# Reading a nanobody interface with THEM4

The target was the bacterial acyl-coenzyme A thioesterase THEM4.

Target sequence: MVEKRFEEIVQRITNPRELRLNNMLDPYFLGADEEEQTSEILFCTQDWERNQRNEIHGGAIASMFDTAMGVTAAAFGTGNVSTADLQVSFIRPFLSGAFIFATQITSIGKTLIRATCVAREKQSGKIVATASGTFVPFKK

Starting nanobody, numbered sequentially along the chain: QLQLVESGGGLVQAGGSMRLSCAASRNVARFPVGWHRQAPGKQRELVAKIYYEDITYADSVKGRFTISRDNTKNTVYLQMNSLKVEDTAVYYCAAQRLIDDHEYWGQGTQVTVSS

Predicted complex (target, then binder):
């Protein structure tokens, strides 16, 4: 049920018809829990995302959070959202590898959807960043 | 809520084998799941962990223990071979919730290795 909505949303935003930020980030849907209103989205680091010190740029990480939380808000909401705010706390550098972005919907209302997200290095399980965001659902 | 129940423990002679099972009340495919053990008078230690294709073992058990999962049965296994007396402990199954630091724990199963 909700997993199919996630798959449809992710496929739509990563469709390679045009080069856009989301298909460049290459999000991969791992799973969701409808009852708990959680999701996991995977990102693997890519060279274009790196800053001049060869670490993943904070803006790229913020974009990964925006995608992970936005897809989740859309899937549990009306299918479409715009970001109203996004706050990211960076804890450890993102080096190379796979990272799990685990999102929790914290509230769903008529006008706003709120979420938190924890990014972890997949192999070690270490938390590397956290975020919160507010999303505005819209129709069509 | 996620509930975990360990089984398969008991008494075994040194050099023997034993297989532990961790049955989950629902699907755990998306959770990192680990086996931990606590010997008398010692702190609990991670023995093995599995998350998708990523597997980690404690140095003391590498080559002797194998962690695996059967997602159709919501079960994680620990195959223990070439058992030693120092492997005697209560073995616990734990699953890591990814959105925070919460862990779900089983009640434990006793493994006793006799010489």
């Amino acid at each position: 049920m909700v997993e199919k909505r996630f798959e449809e949303i992710v496929q739509r935003i990563t469709n390679p018809r045009e080069l856009r930020l989301n298909n460049m980030l290459d999000p991969y849907f791992l799973g969701a829990d409808e009852e708990e209103q959680t999701s996991e989205i995977l990102f693997c680091t890519q060279d274009w995302e790196r800053n001049q010190r060869n670490e993943i740029h904070g803006g790229a990480i913020a974009s990964m959070f925006d995608t992970a939380m936005g897809v989740t808000a859309a899937a549990f909401g009306t299918g479409n959202v715009s970001t109203a705010d996004l706050q990211v706390s960076f804890i450890r550098p993102f080096l190379s590898g796979a990272f799990i972005f685990a999102t929790q919907i914290t509230s769903i209302g008529k006008t706003l959807i709120r979420a938190t997200c924890v990014a972890r290095e997949k192999q070690s399980g270490k938390i590397v960043a956290t975020a919160s965001g507010t999303f505005v659902p819209f129709k069509k | 809520q996620l509930q975990l129940v360990e089984s398969g423990g008991g008494l075994v002679q040194a050099g023997g084998s034993m297989r532990l099972s961790c049955a989950a009340s629902r699907n755990v495919a998306r959770f990192p799941v680990g086996w931990h053990r606590q010997a008398p008078g010692k702190q609990r230690e991670l023995v093995a962990k599995i998350y998708y294709e990523d597997i980690t073992y404690a140095d003391s058990v590498k080559g002797r223990f194998t962690i695996s999962r059967d997602n159709t049965k919501n079960t994680v296994y620990l195959q223990m071979n070439s058992l030693k007396v120092e492997d005697t402990a209560v073995y616990y199954c734990a699953a890591q919730r990814l959105i925070d630091d919460h862990e779900y724990w089983g009640q434990g199963t006793q493994v006793t290795v006799s010489s």

All structures and binding effects here were computed, and only experiments could confirm them.

## The CDR2 and CDR3 hydrophobic contacts

The first variant was Y51I+I99V. Binder Tyr51, in CDR2, rested against target Ile100 and Lys122, while binder Ile99, in CDR3, lay on target strand residues Thr38, Ala102 and Gln104. Predicted affinity rose relative to the starting design, and this variant became the incumbent, the design on which further swaps were made.

The new Val99 kept those neighbors and added target Thr103, whereas Ile51 only grazed target Ile100 and the loop from Lys122 to Gly125. Binder Arg26 and Arg30 also gained polar contacts, with target Glu36 and Thr38 respectively. Smaller side chains may have let the nanobody settle better, though neither swap was tested alone.

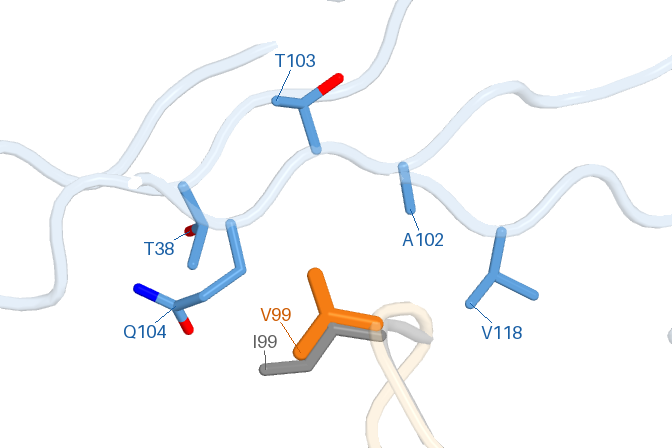
I99V beside target Thr38, Ala102, Thr103 and Gln104, with the old side chain gray, the new one orange and target residues blue. In every panel, a dashed line is a polar contact in that particular model; only those that persist from model to model count as bonds in the text.

## CDR1, CDR2 and their charged partners

In R30H+F31Y+D100G, binder Arg30 had lain along target Gly31 to Asp33, with hydrogen bonds to Thr38 and the Ala32 backbone and a salt bridge to Glu40. Binder Phe31 had no stable partner, and binder Asp100 made a backbone hydrogen bond to target Arg120. This sequence was predicted to bind far more loosely than the incumbent. It could not be placed reliably on the target, so the lost arginine charge and a more flexible CDR3 were only possible explanations.

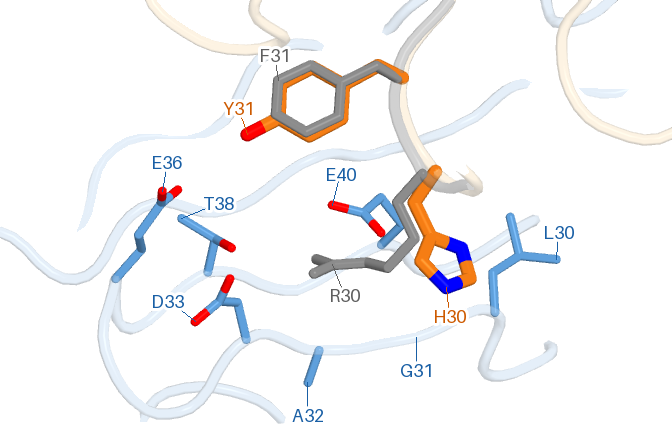
R30H+F31Y overlaid on the incumbent's pose, near target Gly31, Ala32, Asp33, Thr38 and Glu40.

A29K+R30H+T56E replaced the same arginine, along with binder Ala29, which had no lasting contact, and Thr56, which brushed target Gln123. The model suggested that these swaps left affinity lower than before.

His30 merely leaned on target Glu40, Lys29 grazed target Leu30, and Glu56 found no partner. Histidine is shorter than arginine and mostly uncharged, so the missing polar network plausibly contributed.

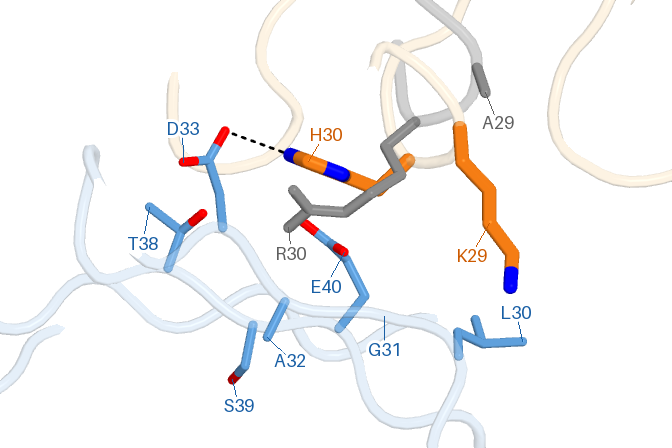
A29K+R30H near target Leu30, Asp33, Thr38 and Glu40.

A29K+D54S paired the Ala29 swap with one at binder Asp54, which lay against target Lys122 and Gln123 and formed a salt bridge with the lysine. What this variant did to predicted binding was essentially nothing, and the incumbent stayed.

Binder Lys29 made no steady contact. Ser54 hydrogen-bonded to target Lys122, and binder Ile55 and Thr56 gained hydrogen bonds to target Gln123, which may have offset the lost salt bridge.

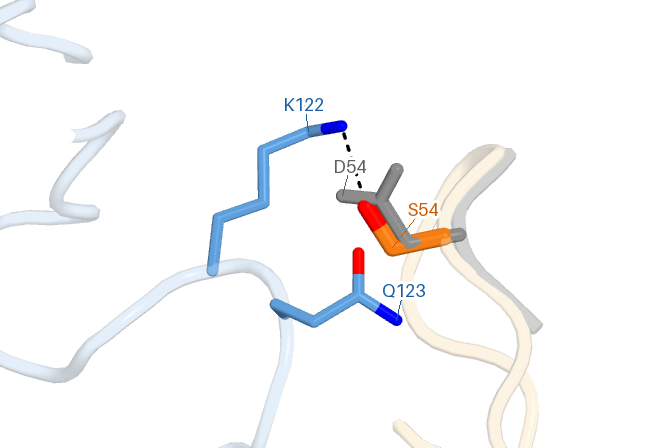
D54S beside target Lys122 and Gln123.

R30H+D54S+T56E changed the binder's arginine at target Glu40 together with its aspartate and threonine near target Gln123. Against the incumbent, the result was predicted to be about as good a binder, and it was not adopted.

The nanobody shifted. His30 touched target Leu30 and hydrogen-bonded to target Glu40, while Ser54 and Glu56 held no steady contacts. Binder Arg26 lost its salt bridges, but the binder's first two residues reached target Asp33, Glu35 and Glu36. This rearrangement may explain why histidine was tolerated here.

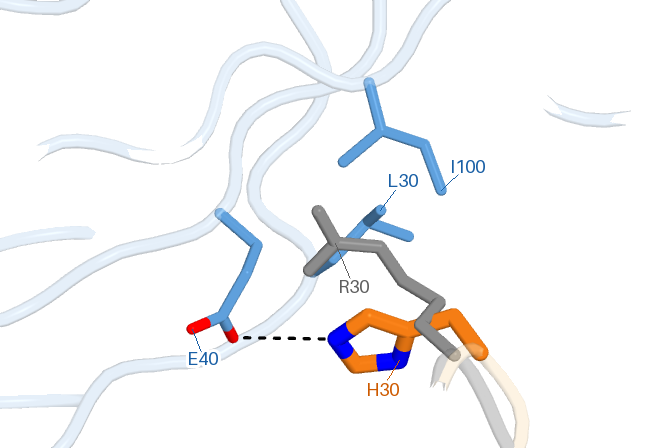
R30H near target Leu30, Glu40 and Ile100, with the old binder overlaid on the new pose.

## The strand surface and the Lys122 loop

V99K+D100E altered binder Val99, seated on target Thr38 and Ala102 to Gln104, and binder Asp100, with its backbone bond to target Arg120. The bottom line was much poorer predicted binding. No dependable complex emerged, but a long, charged lysine probably suited the valine's compact, uncharged site badly.

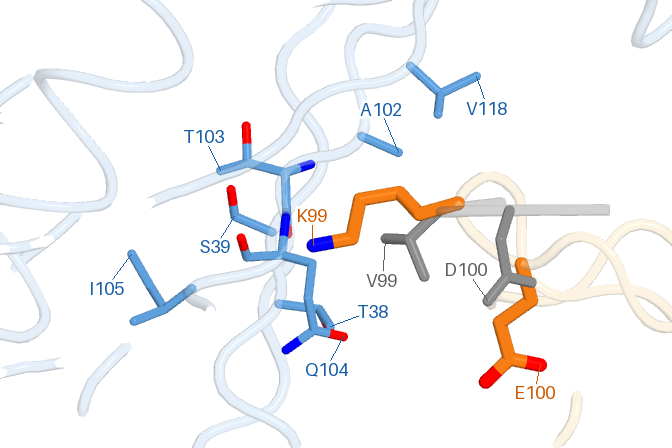
V99K+D100E overlaid on the incumbent's pose, near target Thr38, Ala102, Gln104 and Val118.

I51V+D54S shortened binder Ile51, which skimmed target Ile100 and the Lys122 loop, and again replaced the aspartate paired with that lysine. For this variant, computed affinity fell steeply.

Val51 no longer reached target Gln123 to Gly125, Ser54 only brushed the loop, and binder Arg30 lost target Asp33 and Thr38. Because D54S had been tolerated before, suspicion fell on I51V or the combination. Even light contacts may have helped position the nanobody.

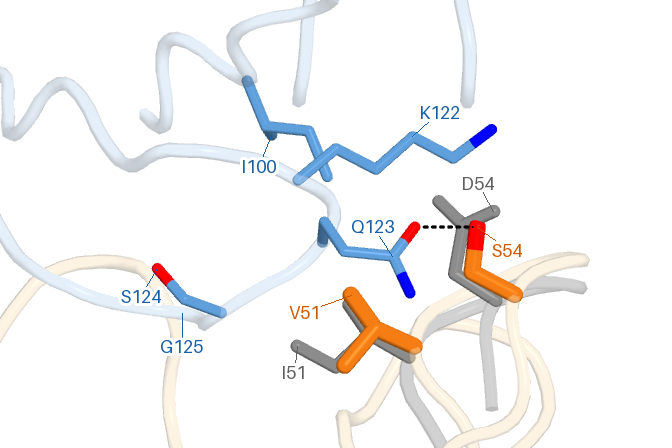
I51V+D54S beside target Ile100 and Lys122 to Gly125.

R26Y+R97N exchanged two binder arginines. Arg26 had formed salt bridges with target Asp33 and Glu36, and Arg97 had a hydrogen bond to target Gln104 and a backbone bond to target Arg120. The sequence was predicted to bind much more loosely. Its placement was uncertain, though removing positive charge beside an acidic patch was a plausible cause.

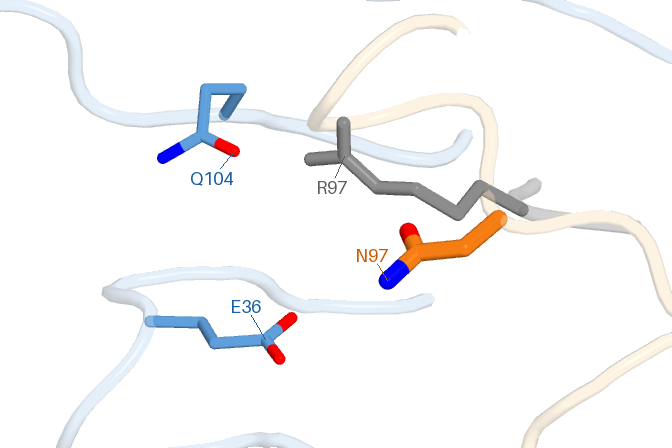
R97N overlaid on the incumbent's pose, near target Glu36 and Gln104.

R97G+D100T changed two CDR3 residues with backbone bonds to target Arg120, the first also bonded to target Gln104. The model suggested that affinity ended far lower than before, and offered no trustworthy arrangement. Backbone bonds depend on loop shape, which a flexible glycine or a branched threonine could have disturbed.

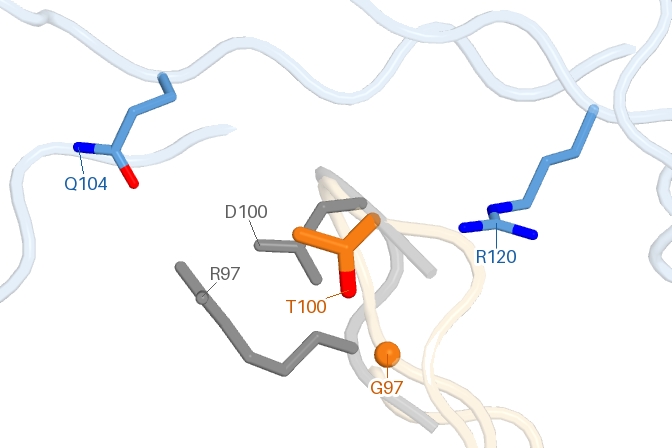
R97G+D100T near target Gln104 and Arg120.

D54E+Q96D lengthened binder Asp54, at target Lys122 and Gln123, and replaced binder Gln96, which lightly touched target Arg120. What the variant did to modelled binding was reduce it greatly, leaving no reliable geometry. Acids near basic target residues might have seemed attractive, so charge alone did not explain this result.

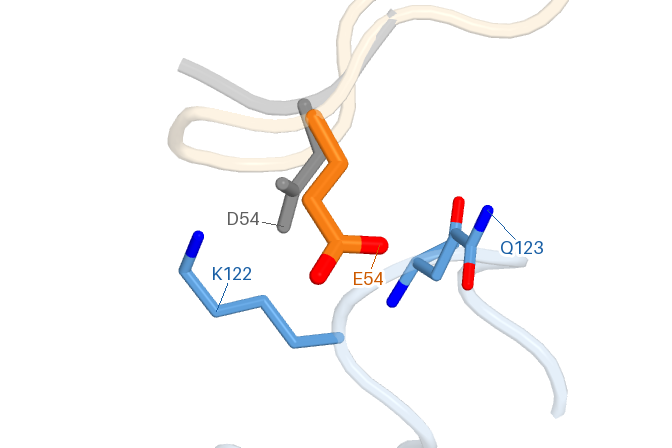
D54E overlaid on the incumbent's pose, beside target Lys122 and Gln123.

I51H+D54R revisited the binder isoleucine skimming the target's Lys122 loop and the aspartate bridging to it. Against the incumbent, the swaps were predicted to make a far poorer binder. No new contacts could be assigned, but Arg54 may have repelled target Lys122, and a polar ring may have fitted binder position 51 badly.

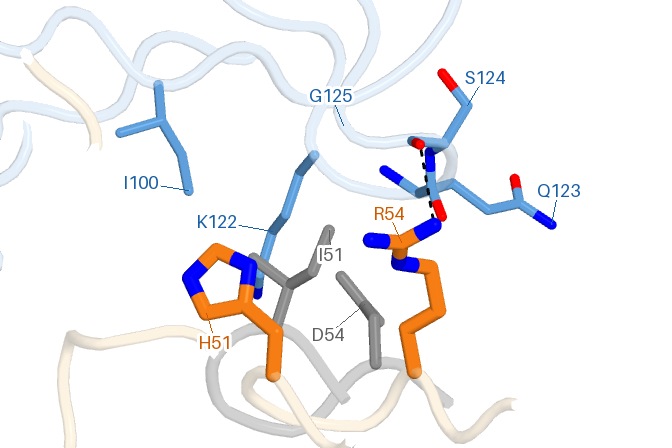
I51H+D54R near target Ile100 and Lys122 to Gly125.

D54S+V99A+D101N changed the binder's aspartate at target Lys122, its valine on the strands, and Asp101, which grazed target Arg120 and Ile127. The bottom line was far poorer predicted binding, with no settled placement. Alanine may have been too small to cover the valine's site, although the accompanying swaps prevented a firm attribution.

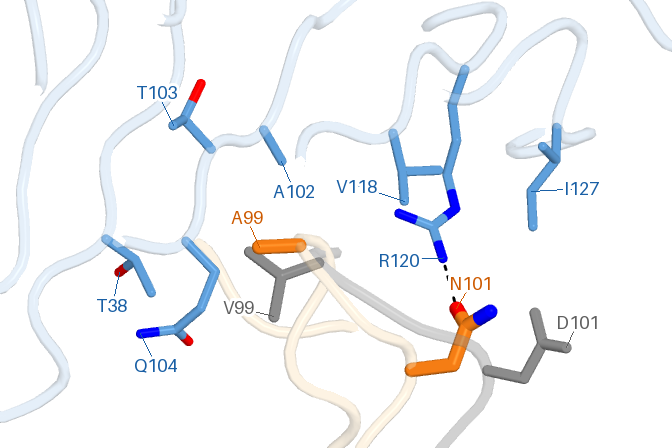
V99A+D101N near target Thr38, Ala102, Gln104, Arg120 and Ile127.

## Around target Glu40 and Arg120

R26Y+Y52F+L98H involved all three binder loops. Arg26 had paired with target Asp33 and Glu36, and Tyr52 had touched target Leu30 and Ile100 while hydrogen-bonding to Glu40. Binder Leu98 lay on that same glutamate and made a backbone bond to target Arg120.

The sequence was expected to bind far more loosely, and its bound position was unresolved. Phenylalanine lacks the hydroxyl that probably served target Glu40, but either of the other swaps could also have mattered.

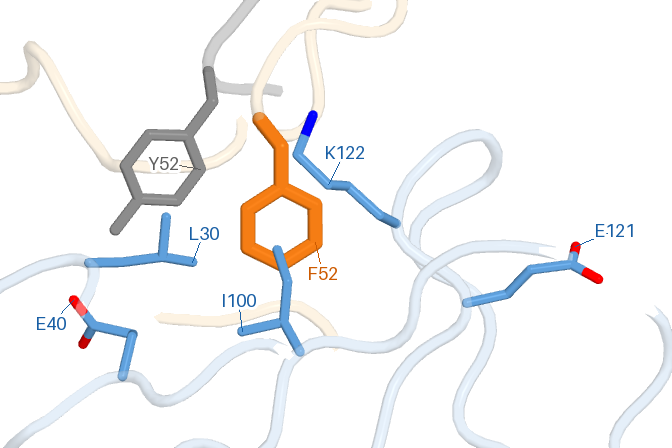
Y52F overlaid on the incumbent's pose, near target Leu30, Glu40 and Ile100.

A29K+P32I+I55T replaced binder Ala29 and Pro32 in CDR1 and Ile55 in CDR2, none of which touched the target consistently. For this variant, predicted affinity rose sharply, and it became the incumbent, carrying Y51I+I99V with it.

Ile32 now rested against target Arg120, Thr55 made a backbone hydrogen bond to target Gln123, and Lys29 remained unengaged. Binder Arg97 gained a salt bridge to target Glu36 but lost its backbone bond to Arg120, and binder Arg30 lost its bond to the target Ala32 backbone. Isoleucine can offer a nonpolar surface to an arginine's hydrocarbon stem. Since A29K had appeared earlier without benefit, P32I, I55T or both were the likelier contributors.

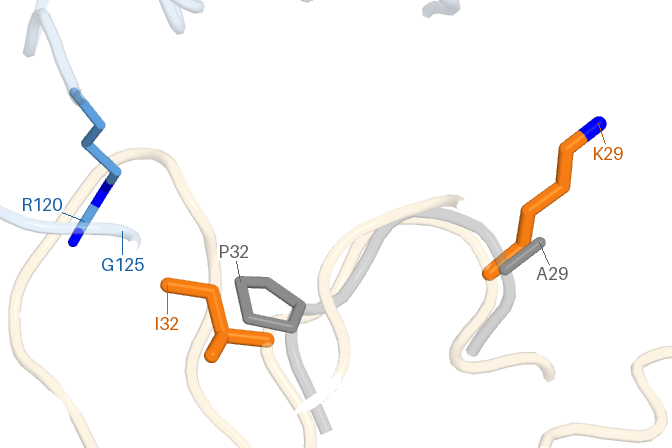
A29K+P32I shown with target Arg120 and Gly125.

R30K+Y52H+E53R was built on this new incumbent. Binder Arg30 bridged to target Asp33 and Glu40, binder Tyr52 met target Leu30, Ile100 and Glu40, and binder Glu53 paired with target Lys122. The model suggested that affinity was left much lower than before, without a credible complex. Reversing a charge beside the target lysine probably hurt, and Lys30 may not have reproduced arginine's branching hydrogen bonds.

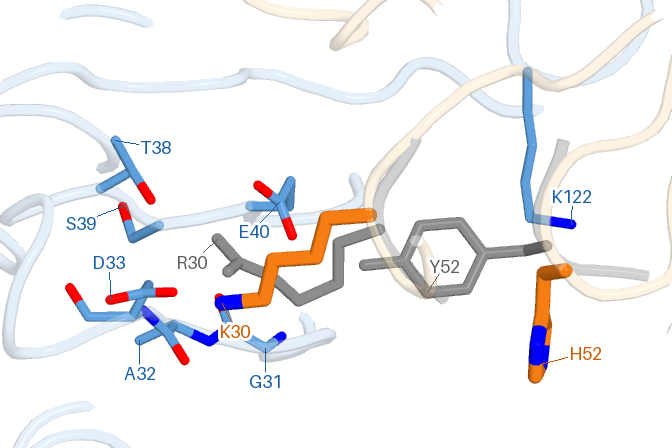
R30K+Y52H overlaid on the incumbent's pose, near target Asp33, Thr38, Glu40 and Lys122.

D54G+L98E+D100P changed the binder's aspartate at target Lys122, its leucine on target Glu40, and Asp100, which like the leucine had a backbone bond to target Arg120. What this did to predicted binding was reduce it severely. With no reliable structure, the reasons remained guesses: Glu98 could have repelled target Glu40, and proline, which lacks a backbone NH, could have disrupted CDR3's bonding.

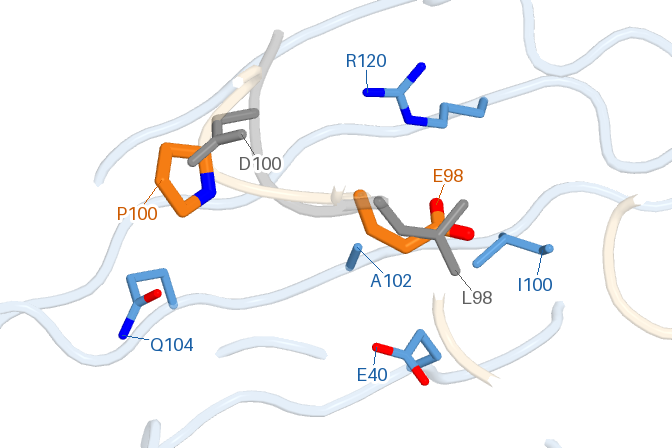
L98E+D100P overlaid on the incumbent's pose, near target Glu40, Ala102 and Arg120.

## CDR2 along target Lys122 to Gly125

In I51F+D54Q, binder Ile51 had lightly contacted target Ile100 and this loop, while binder Asp54 bridged to target Lys122 and lay against Gln123. Against the incumbent, the variant was predicted to be a far poorer binder.

Phe51 pressed on target Ile100, Lys122 and Gly125, and Gln54 touched the lysine without a salt bridge. Binder Thr55 and Thr56 lost their hydrogen bonds to target Gln123, although CDR1 and CDR3 gained contacts. The salt bridge had been dispensable before, so added bulk may have pushed CDR2 out of alignment.

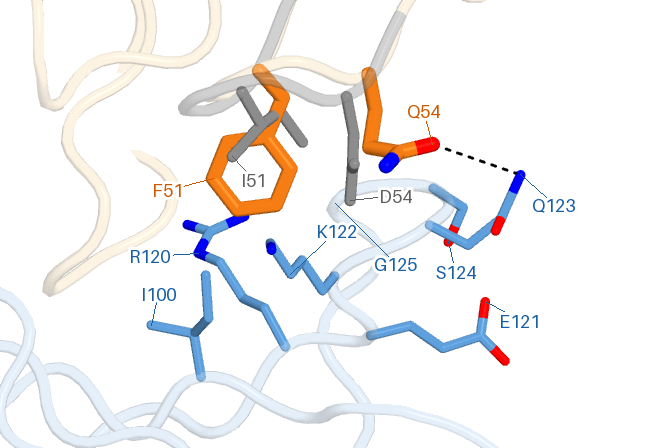
I51F+D54Q beside target Ile100, Lys122, Gln123 and Gly125.

D54S+T56E+D101N replaced the same binder aspartate, along with Thr56, bonded to the target Gln123 backbone, and Asp101, at the edge of target Arg120 and Ile127. The bottom line was that predicted binding was about unchanged, and the incumbent stayed.

Ser54 hydrogen-bonded to target Lys122, Glu56 rested on target Ser124, and Asn101 kept its light contacts. Binder Arg97 lost its salt bridge to target Glu36. The new loop contacts may have balanced the losses, and the tolerance of D54S+D101N here pointed to V99A as the earlier liability.

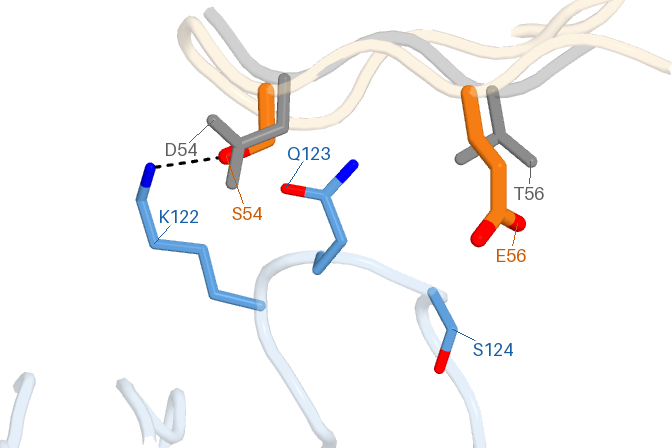
D54S+T56E beside target Lys122, Gln123 and Ser124.

## The whole interface

The best design combined Y51I+I99V with A29K+P32I+I55T. It was predicted to bind far better than the starting nanobody, with a confidently modelled interface.

Final sequence: QLQLVESGGGLVQAGGSMRLSCAASRNVKRFIVGWHRQAPGKQRELVAKIIYEDTTYADSVKGRFTISRDNTKNTVYLQMNSLKVEDTAVYYCAAQRLVDDHEYWGQGTQVTVSS

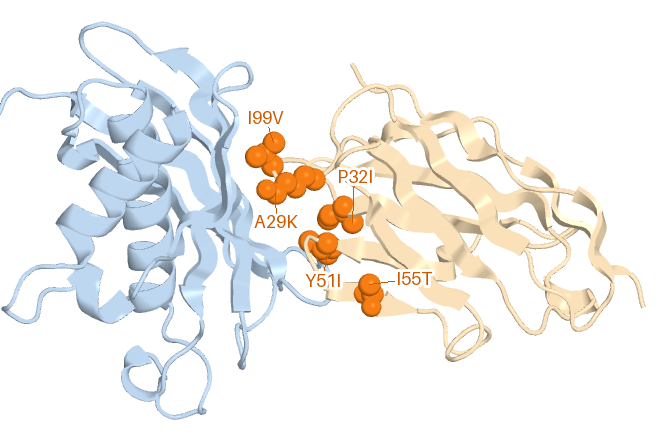
The final complex, with the target pale blue, the binder pale orange and the side chains changed from the start as orange spheres.

The predictions favored a binder that matched two oppositely charged regions. Binder Arg26, Arg30 and Arg97 faced the target's acidic Asp33, Glu36 and Glu40, supported by a hydrogen bond from binder Tyr52. Binder Glu53 and Asp54 faced target Lys122, while binder Lys49, Thr55 and Thr56 hydrogen-bonded along the same loop. Serine could serve at binder position 54 in some combinations, but every variant with a longer residue there fared much worse.

They also favored carefully sized aliphatic side chains on the binder: valine at 99 on the strands, leucine at 98 over target Glu40, isoleucine at 51 beside the loop, and isoleucine at 32 against target Arg120. CDR3 appeared to need a shape that preserved the backbone bonds from positions 98 and 100 to that arginine.

Because swaps always came in groups, the warnings remained inferences. The predictions argued against stripping away the binder's arginines, placing like charges opposite target Glu40 or Lys122, resizing binder Ile51 or Val99, and introducing glycine or proline into the contacting stretch of CDR3.